# Designing a minibinder against a Marinobacter antirestriction protein

The target is an antirestriction protein from Marinobacter, or possibly one domain of it.

Target sequence: MSATAPCLSSAPASVFKFRKAAFPDYLSAYRAEIEQTVFSVMAEWQPQFRGAQWLYLATNSAGFFMEPVINERLKLFNPRNLVAVRADATTAGMALSLVAFTRLGCFTGDPVFYTAYNRLWLDAMDSANANDIKRLIA

Starting binder, 74 residues: FFFFFFFKGKKPVEPLLFNYKTLIEEGRAAGKSSEEIFEELKKFLEKVKRVYPKELTEKELEELENFLKKQLGI

The site is helical and includes the target's aromatic Tyr114, Tyr117 and Trp121, nonpolar Leu122 and Met125, and charged Asp126 and Lys134. The binder's helix 2 lies along the tyrosines, while helix 3 and the following loop sit by Trp121.

All structures and binding outcomes here are computer predictions, scored from a modelled interface rather than measured. Each mutant is compared with the parent, the best design so far. Substitutions always refer to the binder.

## Pro15Glu, Thr22Glu and Val48Leu

Q: What happens when Pro15Glu, Thr22Glu and Val48Leu are combined?

A: Predicted affinity falls. In the parent, Pro15 rests against the target's Tyr114 and Tyr117, Thr22 grazes Pro111 and Thr115, and Val48 meets Trp121. The mutant has no reliable pose. Charge beside the tyrosines may be costly, but any of the substitutions could be responsible.

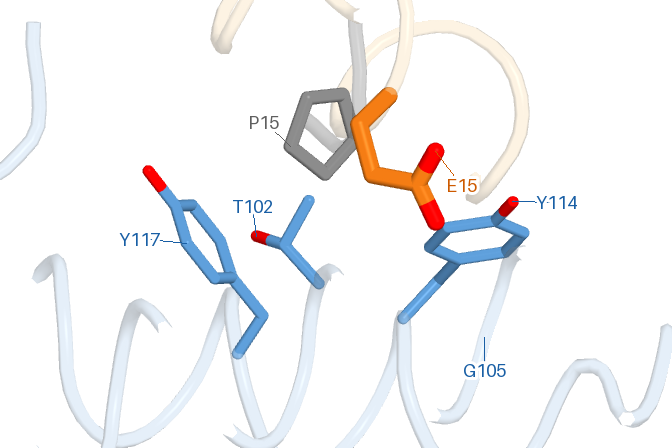
Pro15Glu overlaid on the parent's pose near Tyr114 and Tyr117, with the old side chain gray, the new one orange and target residues blue. Each close-up shows one of several predicted models, with close polar atoms joined by dashes; the text follows the consensus of the predictions, so the two can differ.

## Leu16Asn

Q: How does Leu16Asn fare alone?

A: The mutant is expected to be a weaker binder. Leu16 nestles against the target's Tyr117, Asn118 and Trp121, whereas the mutant cannot be placed with confidence. Asparagine is similar in size but polar, which suggests that this aromatic patch prefers a hydrocarbon partner.

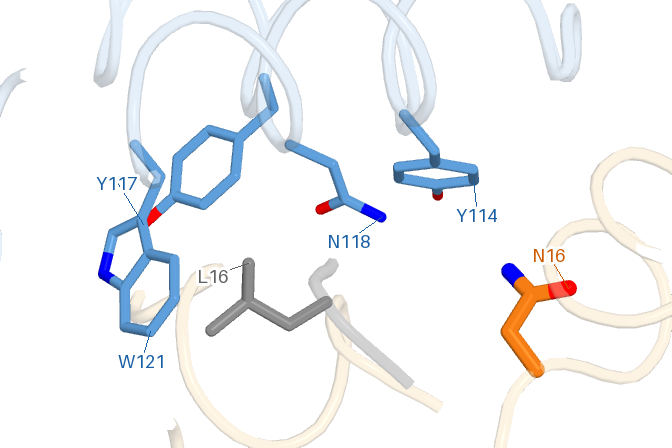
Leu16Asn overlaid on the parent's pose beside the target's Tyr117, Asn118 and Trp121.

## Pro15Val, Asn19His and Val48Phe

Q: What do Pro15Val, Asn19His and Val48Phe do together?

A: Predicted affinity falls sharply. The parent's Asn19 touches the target's Tyr114 and Asn118 and hydrogen-bonds to Thr115, while Pro15 and Val48 lie against aromatic rings. No dependable pose emerges for the mutant. Larger side chains at 19 and 48 may crowd the interface, though the effects cannot be separated.

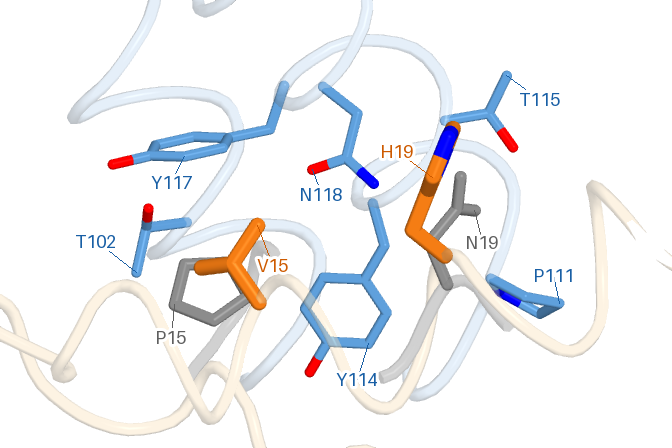
Asn19His and Pro15Val overlaid on the parent's pose near the target's Tyr114, Thr115 and Tyr117.

## Leu16Pro, Ala29Lys and Glu46Lys

Q: How do Leu16Pro, Ala29Lys and Glu46Lys compare with the parent?

A: The mutant is far inferior by the score, and its placement is uncertain. Of the replaced residues, only Leu16 consistently touches the target. Proline there would shorten the reach toward Trp121 and could distort helix 2, making it a plausible but unproven cause.

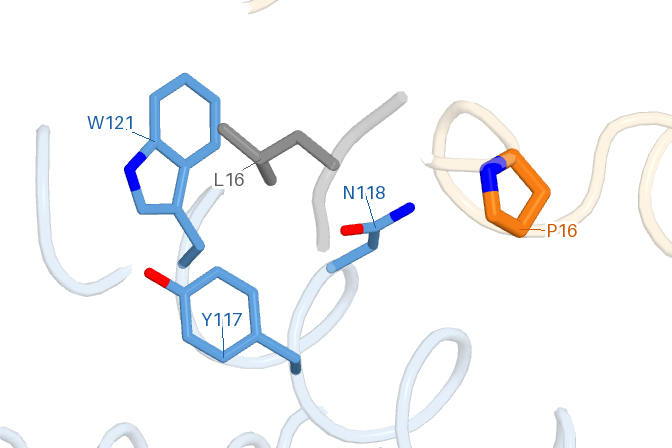
Leu16Pro overlaid on the parent's pose beside the target's Tyr117, Asn118 and Trp121.

## Val48His

Q: What is the effect of Val48His?

A: A much weaker binder is expected. Valine sits against the target's Trp121, but with histidine the model finds no convincing arrangement. A flat, polar ring probably fits poorly where a compact aliphatic group meets the indole.

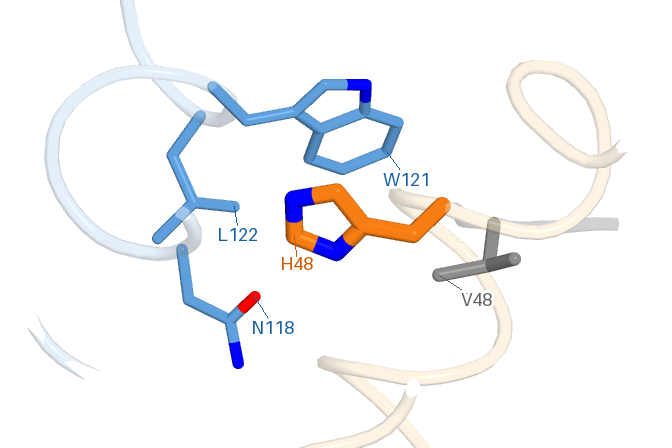
Val48His overlaid on the parent's pose near the target's Asn118, Trp121 and Leu122.

## Phe7Leu, Phe18Ile and Gln71Glu

Q: What follows from Phe7Leu, Phe18Ile and Gln71Glu?

A: Predicted affinity rises sharply, and this mutant becomes the parent, carrying all three forward. Ile18 keeps phenylalanine's contact with the target's Tyr114, while positions 7 and 71 have no lasting target contact before or after. The binder's Pro15 now also reaches Thr102, and Leu16 gains a backbone hydrogen bond to Asn118. Helix 2 may seat better, but no single substitution can take the credit.

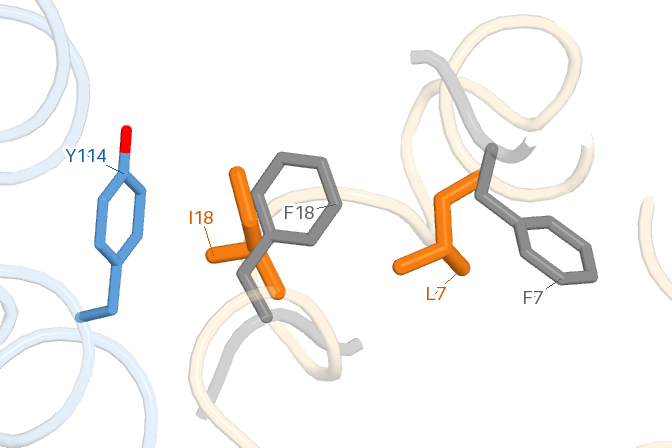
Phe18Ile and Phe7Leu, shown with the target's Tyr114.

## Asn19Asp, Phe44Tyr and Lys47Arg

Q: How does the set Asn19Asp, Phe44Tyr and Lys47Arg perform?

A: It is far inferior by the score. In the parent, Asn19 touches the target's Tyr114, and Phe44 covers Trp121 and Leu122. Lys47 leans on Trp121, hydrogen-bonds to the Leu122 backbone and forms a salt bridge with Asp126. The mutant lacks a trustworthy pose. These substitutions look conservative, yet a new charge, a hydroxyl or a broader cation could each upset a close fit.

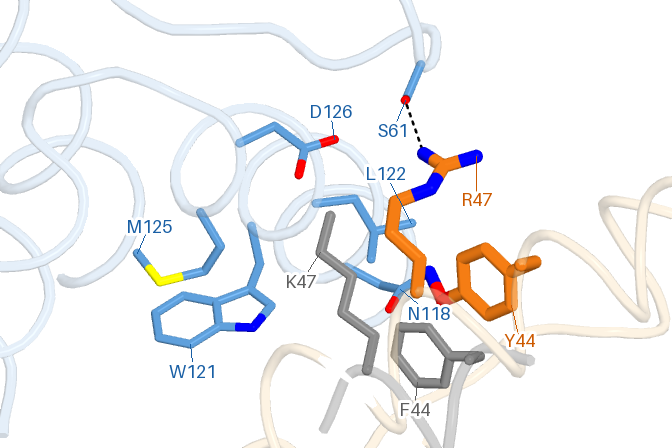
Lys47Arg and Phe44Tyr near the target's Trp121, Leu122 and Asp126.

## Pro15His, Leu16Ile and Asn19Gly

Q: What comes of Pro15His, Leu16Ile and Asn19Gly?

A: Predicted affinity drops steeply. His15 keeps the target's Thr102 and Tyr114 but loses Tyr117. Ile16 still meets Tyr117 and Trp121 without the hydrogen bond to Asn118, and Gly19 only brushes Tyr114. The binder's Thr22 gains Thr115, but Phe44 loses Trp121. Thinner coverage of the aromatic rings may explain the drop.

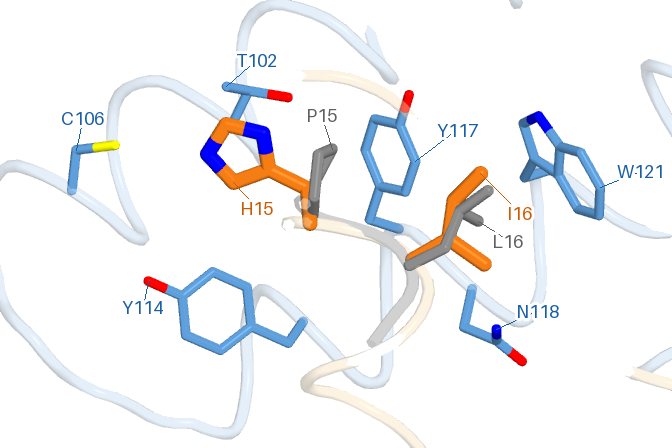
Pro15His and Leu16Ile near the target's Thr102, Tyr114, Tyr117 and Trp121.

## Pro15Thr, Leu16Phe and Val51Glu

Q: Where do Pro15Thr, Leu16Phe and Val51Glu leave the design?

A: It is expected to bind much more weakly, and its pose is unresolved. The parent's Val51 contacts the target's Trp121, Met125 and Lys134, with a backbone hydrogen bond to that lysine. Glutamate might pair with Lys134, but would also put charge against nonpolar neighbours. Changing Pro15 and Leu16 beside Tyr117 could matter as much.

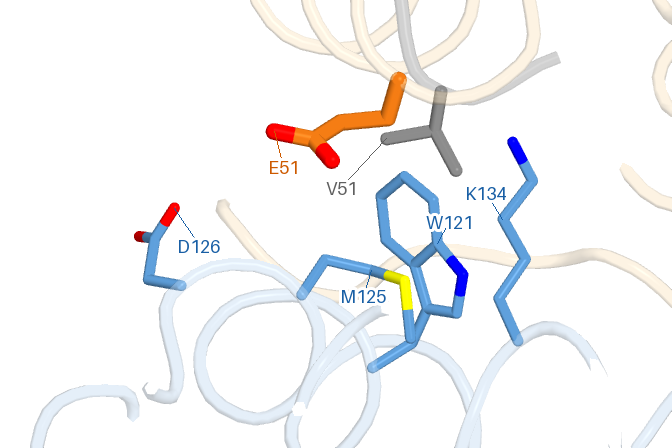
Val51Glu overlaid on the parent's pose near the target's Trp121, Met125 and Lys134.

## Leu16Trp, Leu23Ile and Phe44Leu

Q: What about Leu16Trp, Leu23Ile and Phe44Leu?

A: Predicted affinity falls a long way. The parent's Leu16 and Phe44 both touch the target's Trp121, while Leu23 skims Asn118. The model cannot settle on a pose for the mutant. Tryptophan may be too bulky at 16, although this combination cannot establish that.

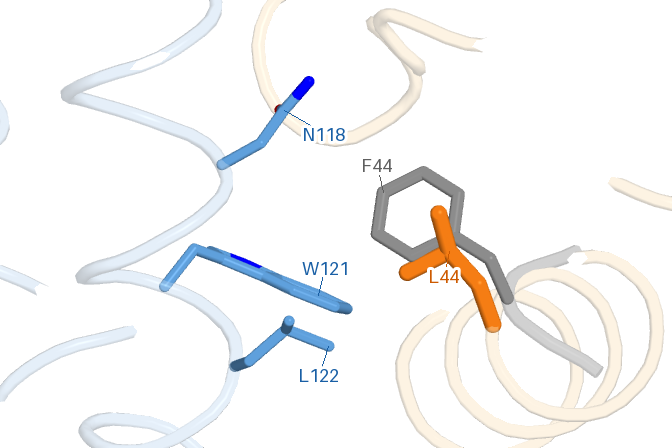
Phe44Leu beside the target's Asn118, Trp121 and Leu122.

## Gly27Ala

Q: What does Gly27Ala do?

A: The mutant is far inferior by the score, with no reliable pose. Gly27, in helix 2, has no persistent target contact, so the interface offers no explanation. Alanine usually favors helices, but its methyl group might disturb packing within the binder.

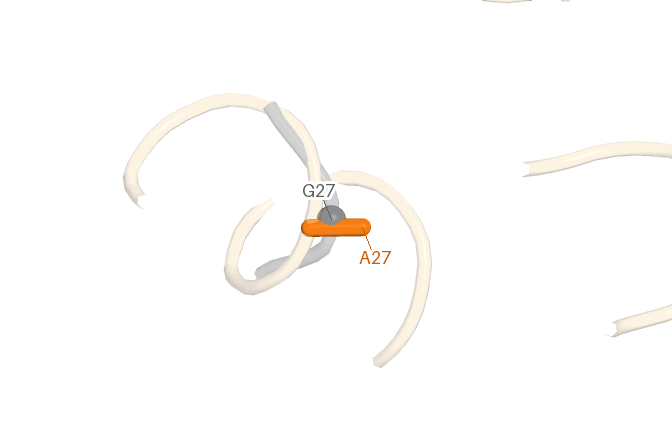
Gly27Ala overlaid on the parent's pose, with no target residue close enough to be drawn.

## Val48Ile

Q: How does Val48Ile turn out?

A: A stronger binder is expected, and Ile48 is carried forward in the new parent. Both side chains contact the target's Trp121. Isoleucine keeps valine's branching next to the backbone and adds one carbon, probably filling the space more snugly. Shape may matter too, since leucine and phenylalanine here appear in inferior mutants, though alongside other substitutions.

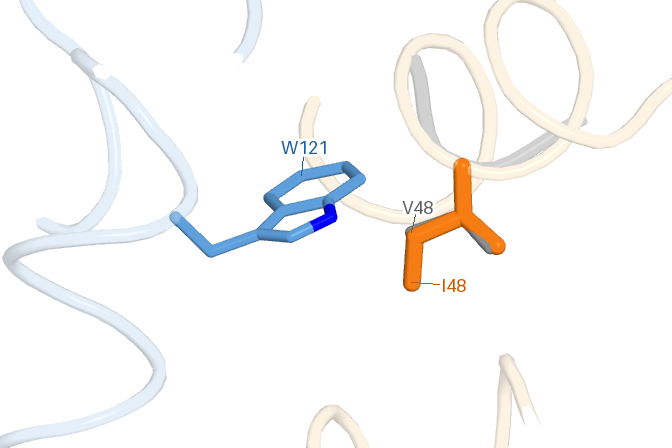
Val48Ile beside the target's Trp121, with the old binder overlaid on the new pose.

## Pro15Ser, Thr22Met and Phe44Ile

Q: What results from Pro15Ser, Thr22Met and Phe44Ile?

A: Predicted affinity falls heavily, and the binder shifts. Ser15 retains only the target's Tyr114, Ile44 retains only Leu122, and the binder's Leu16 loses both Tyr117 and Trp121. Met22 meets Val112 and Thr115, while the binder's Lys11, Pro12 and Ile18 pick up Thr102, Trp121 and Pro111, respectively. These new contacts apparently cannot replace the original aromatic packing.

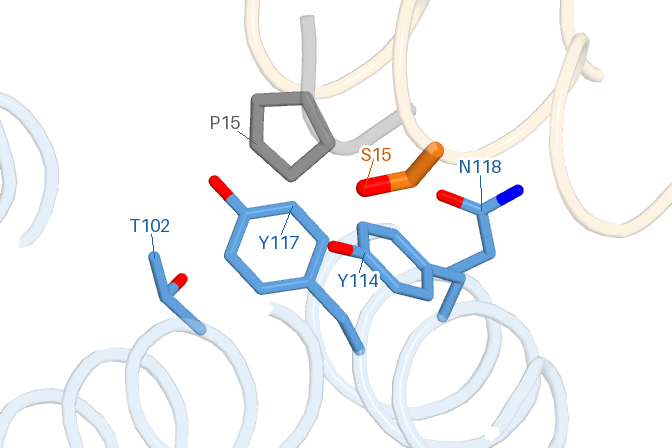
Pro15Ser near the target's Thr102, Tyr114 and Tyr117.

## Ala30Phe

Q: How does Ala30Phe affect the design?

A: The mutant is inferior by the score. Ala30 in helix 2 makes no regular target contact, whereas Phe30 reaches Thr4, near the start of the target chain. An added contact need not help, and the contacts alone do not explain this decline.

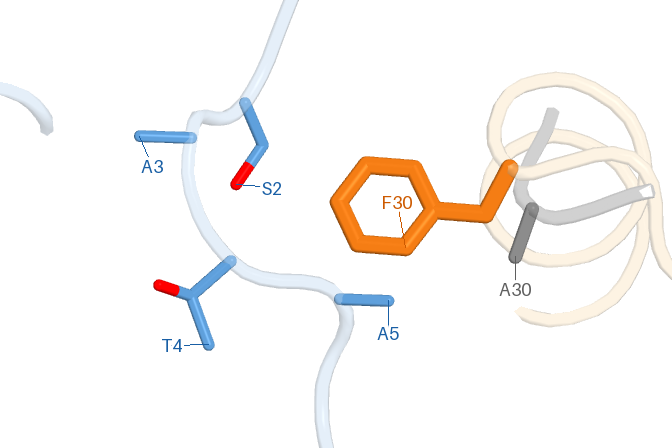
Ala30Phe beside the target's Ser2, Ala3, Thr4 and Ala5.

## Pro15Asp, Leu23Phe and Ile48Val

Q: What happens with Pro15Asp, Leu23Phe and Ile48Val?

A: Much weaker binding is expected, and the model gives no firm placement. Returning to valine undoes the earlier gain beside the target's Trp121. Aspartate puts charge where proline meets Thr102 and both tyrosines, and phenylalanine adds bulk near Asn118. Each could contribute.

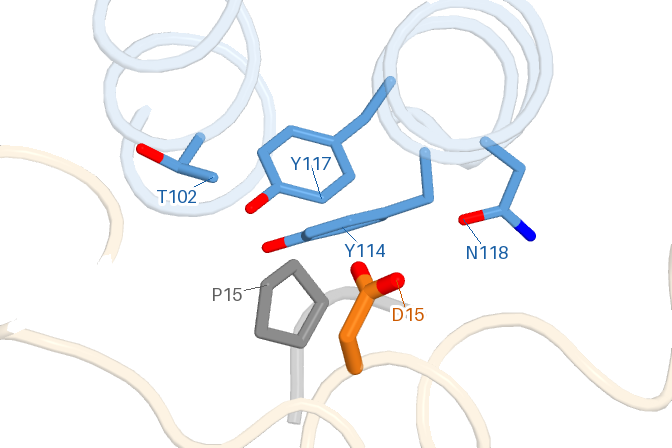
Pro15Asp overlaid on the parent's pose near the target's Thr102, Tyr114 and Tyr117.

## Phe44Leu

Q: What does Phe44Leu do by itself?

A: Predicted affinity is essentially unchanged, and the parent stays. Phenylalanine presses on the target's Trp121 and Leu122, while leucine only grazes these and Asn118. The binder's Leu16 gains packing against Asn118, perhaps compensating. This points toward Leu16Trp or Leu23Ile as the problem in the earlier Phe44Leu combination, although that parent had Val48.

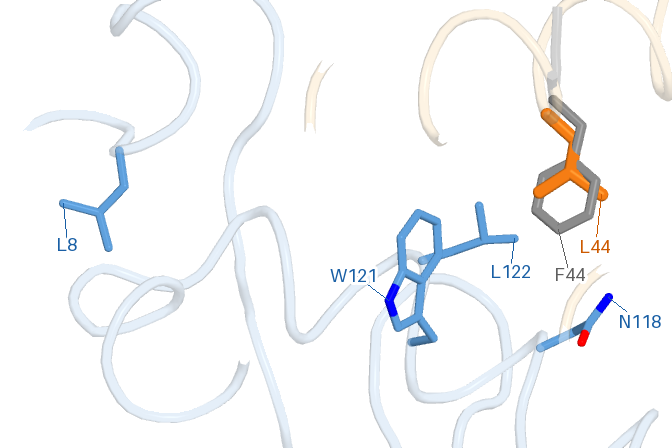
Phe44Leu near the target's Leu8, Asn118, Trp121 and Leu122.

## The best design

The best design carries Phe7Leu, Phe18Ile, Val48Ile and Gln71Glu. It has a confidently modelled interface and is expected to bind much more strongly than the start.

Final sequence: FFFFFFLKGKKPVEPLLINYKTLIEEGRAAGKSSEEIFEELKKFLEKIKRVYPKELTEKELEELENFLKKELGI

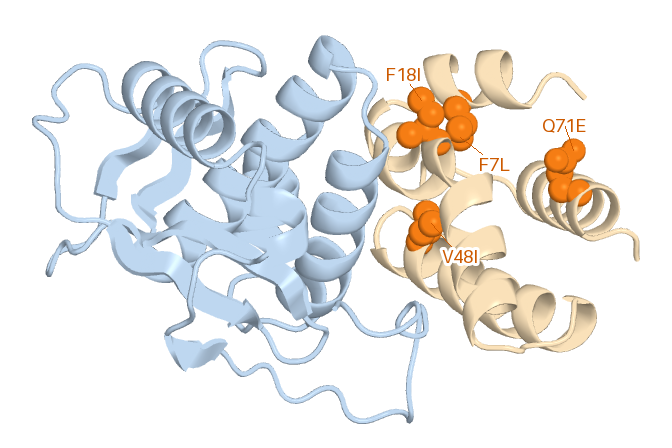
The whole final complex, with the target pale blue, the binder pale orange and side chains that differ from the start as orange spheres.

## What this target wants

The predictions favor close, mostly nonpolar packing around the target's Tyr114, Tyr117 and Trp121. On binder helix 2, that means Pro15 against both tyrosines, aliphatic Leu16 between Tyr117 and Trp121, and Ile18 and Asn19 beside Tyr114. Every mutant replacing Pro15 or Asn19 is inferior by the score, though none changes either alone.

Around the target's Trp121, the model prefers isoleucine at binder position 48 and accepts phenylalanine or leucine at 44. Binder Lys47 supplies the positive charge for Asp126, while Val51 and Tyr52 meet both Trp121 and Lys134.

The predictions argue most directly against asparagine at 16, histidine at 48, alanine at 27 and phenylalanine at 30. More tentatively, they discourage new charges or bulky rings against the aromatic patch.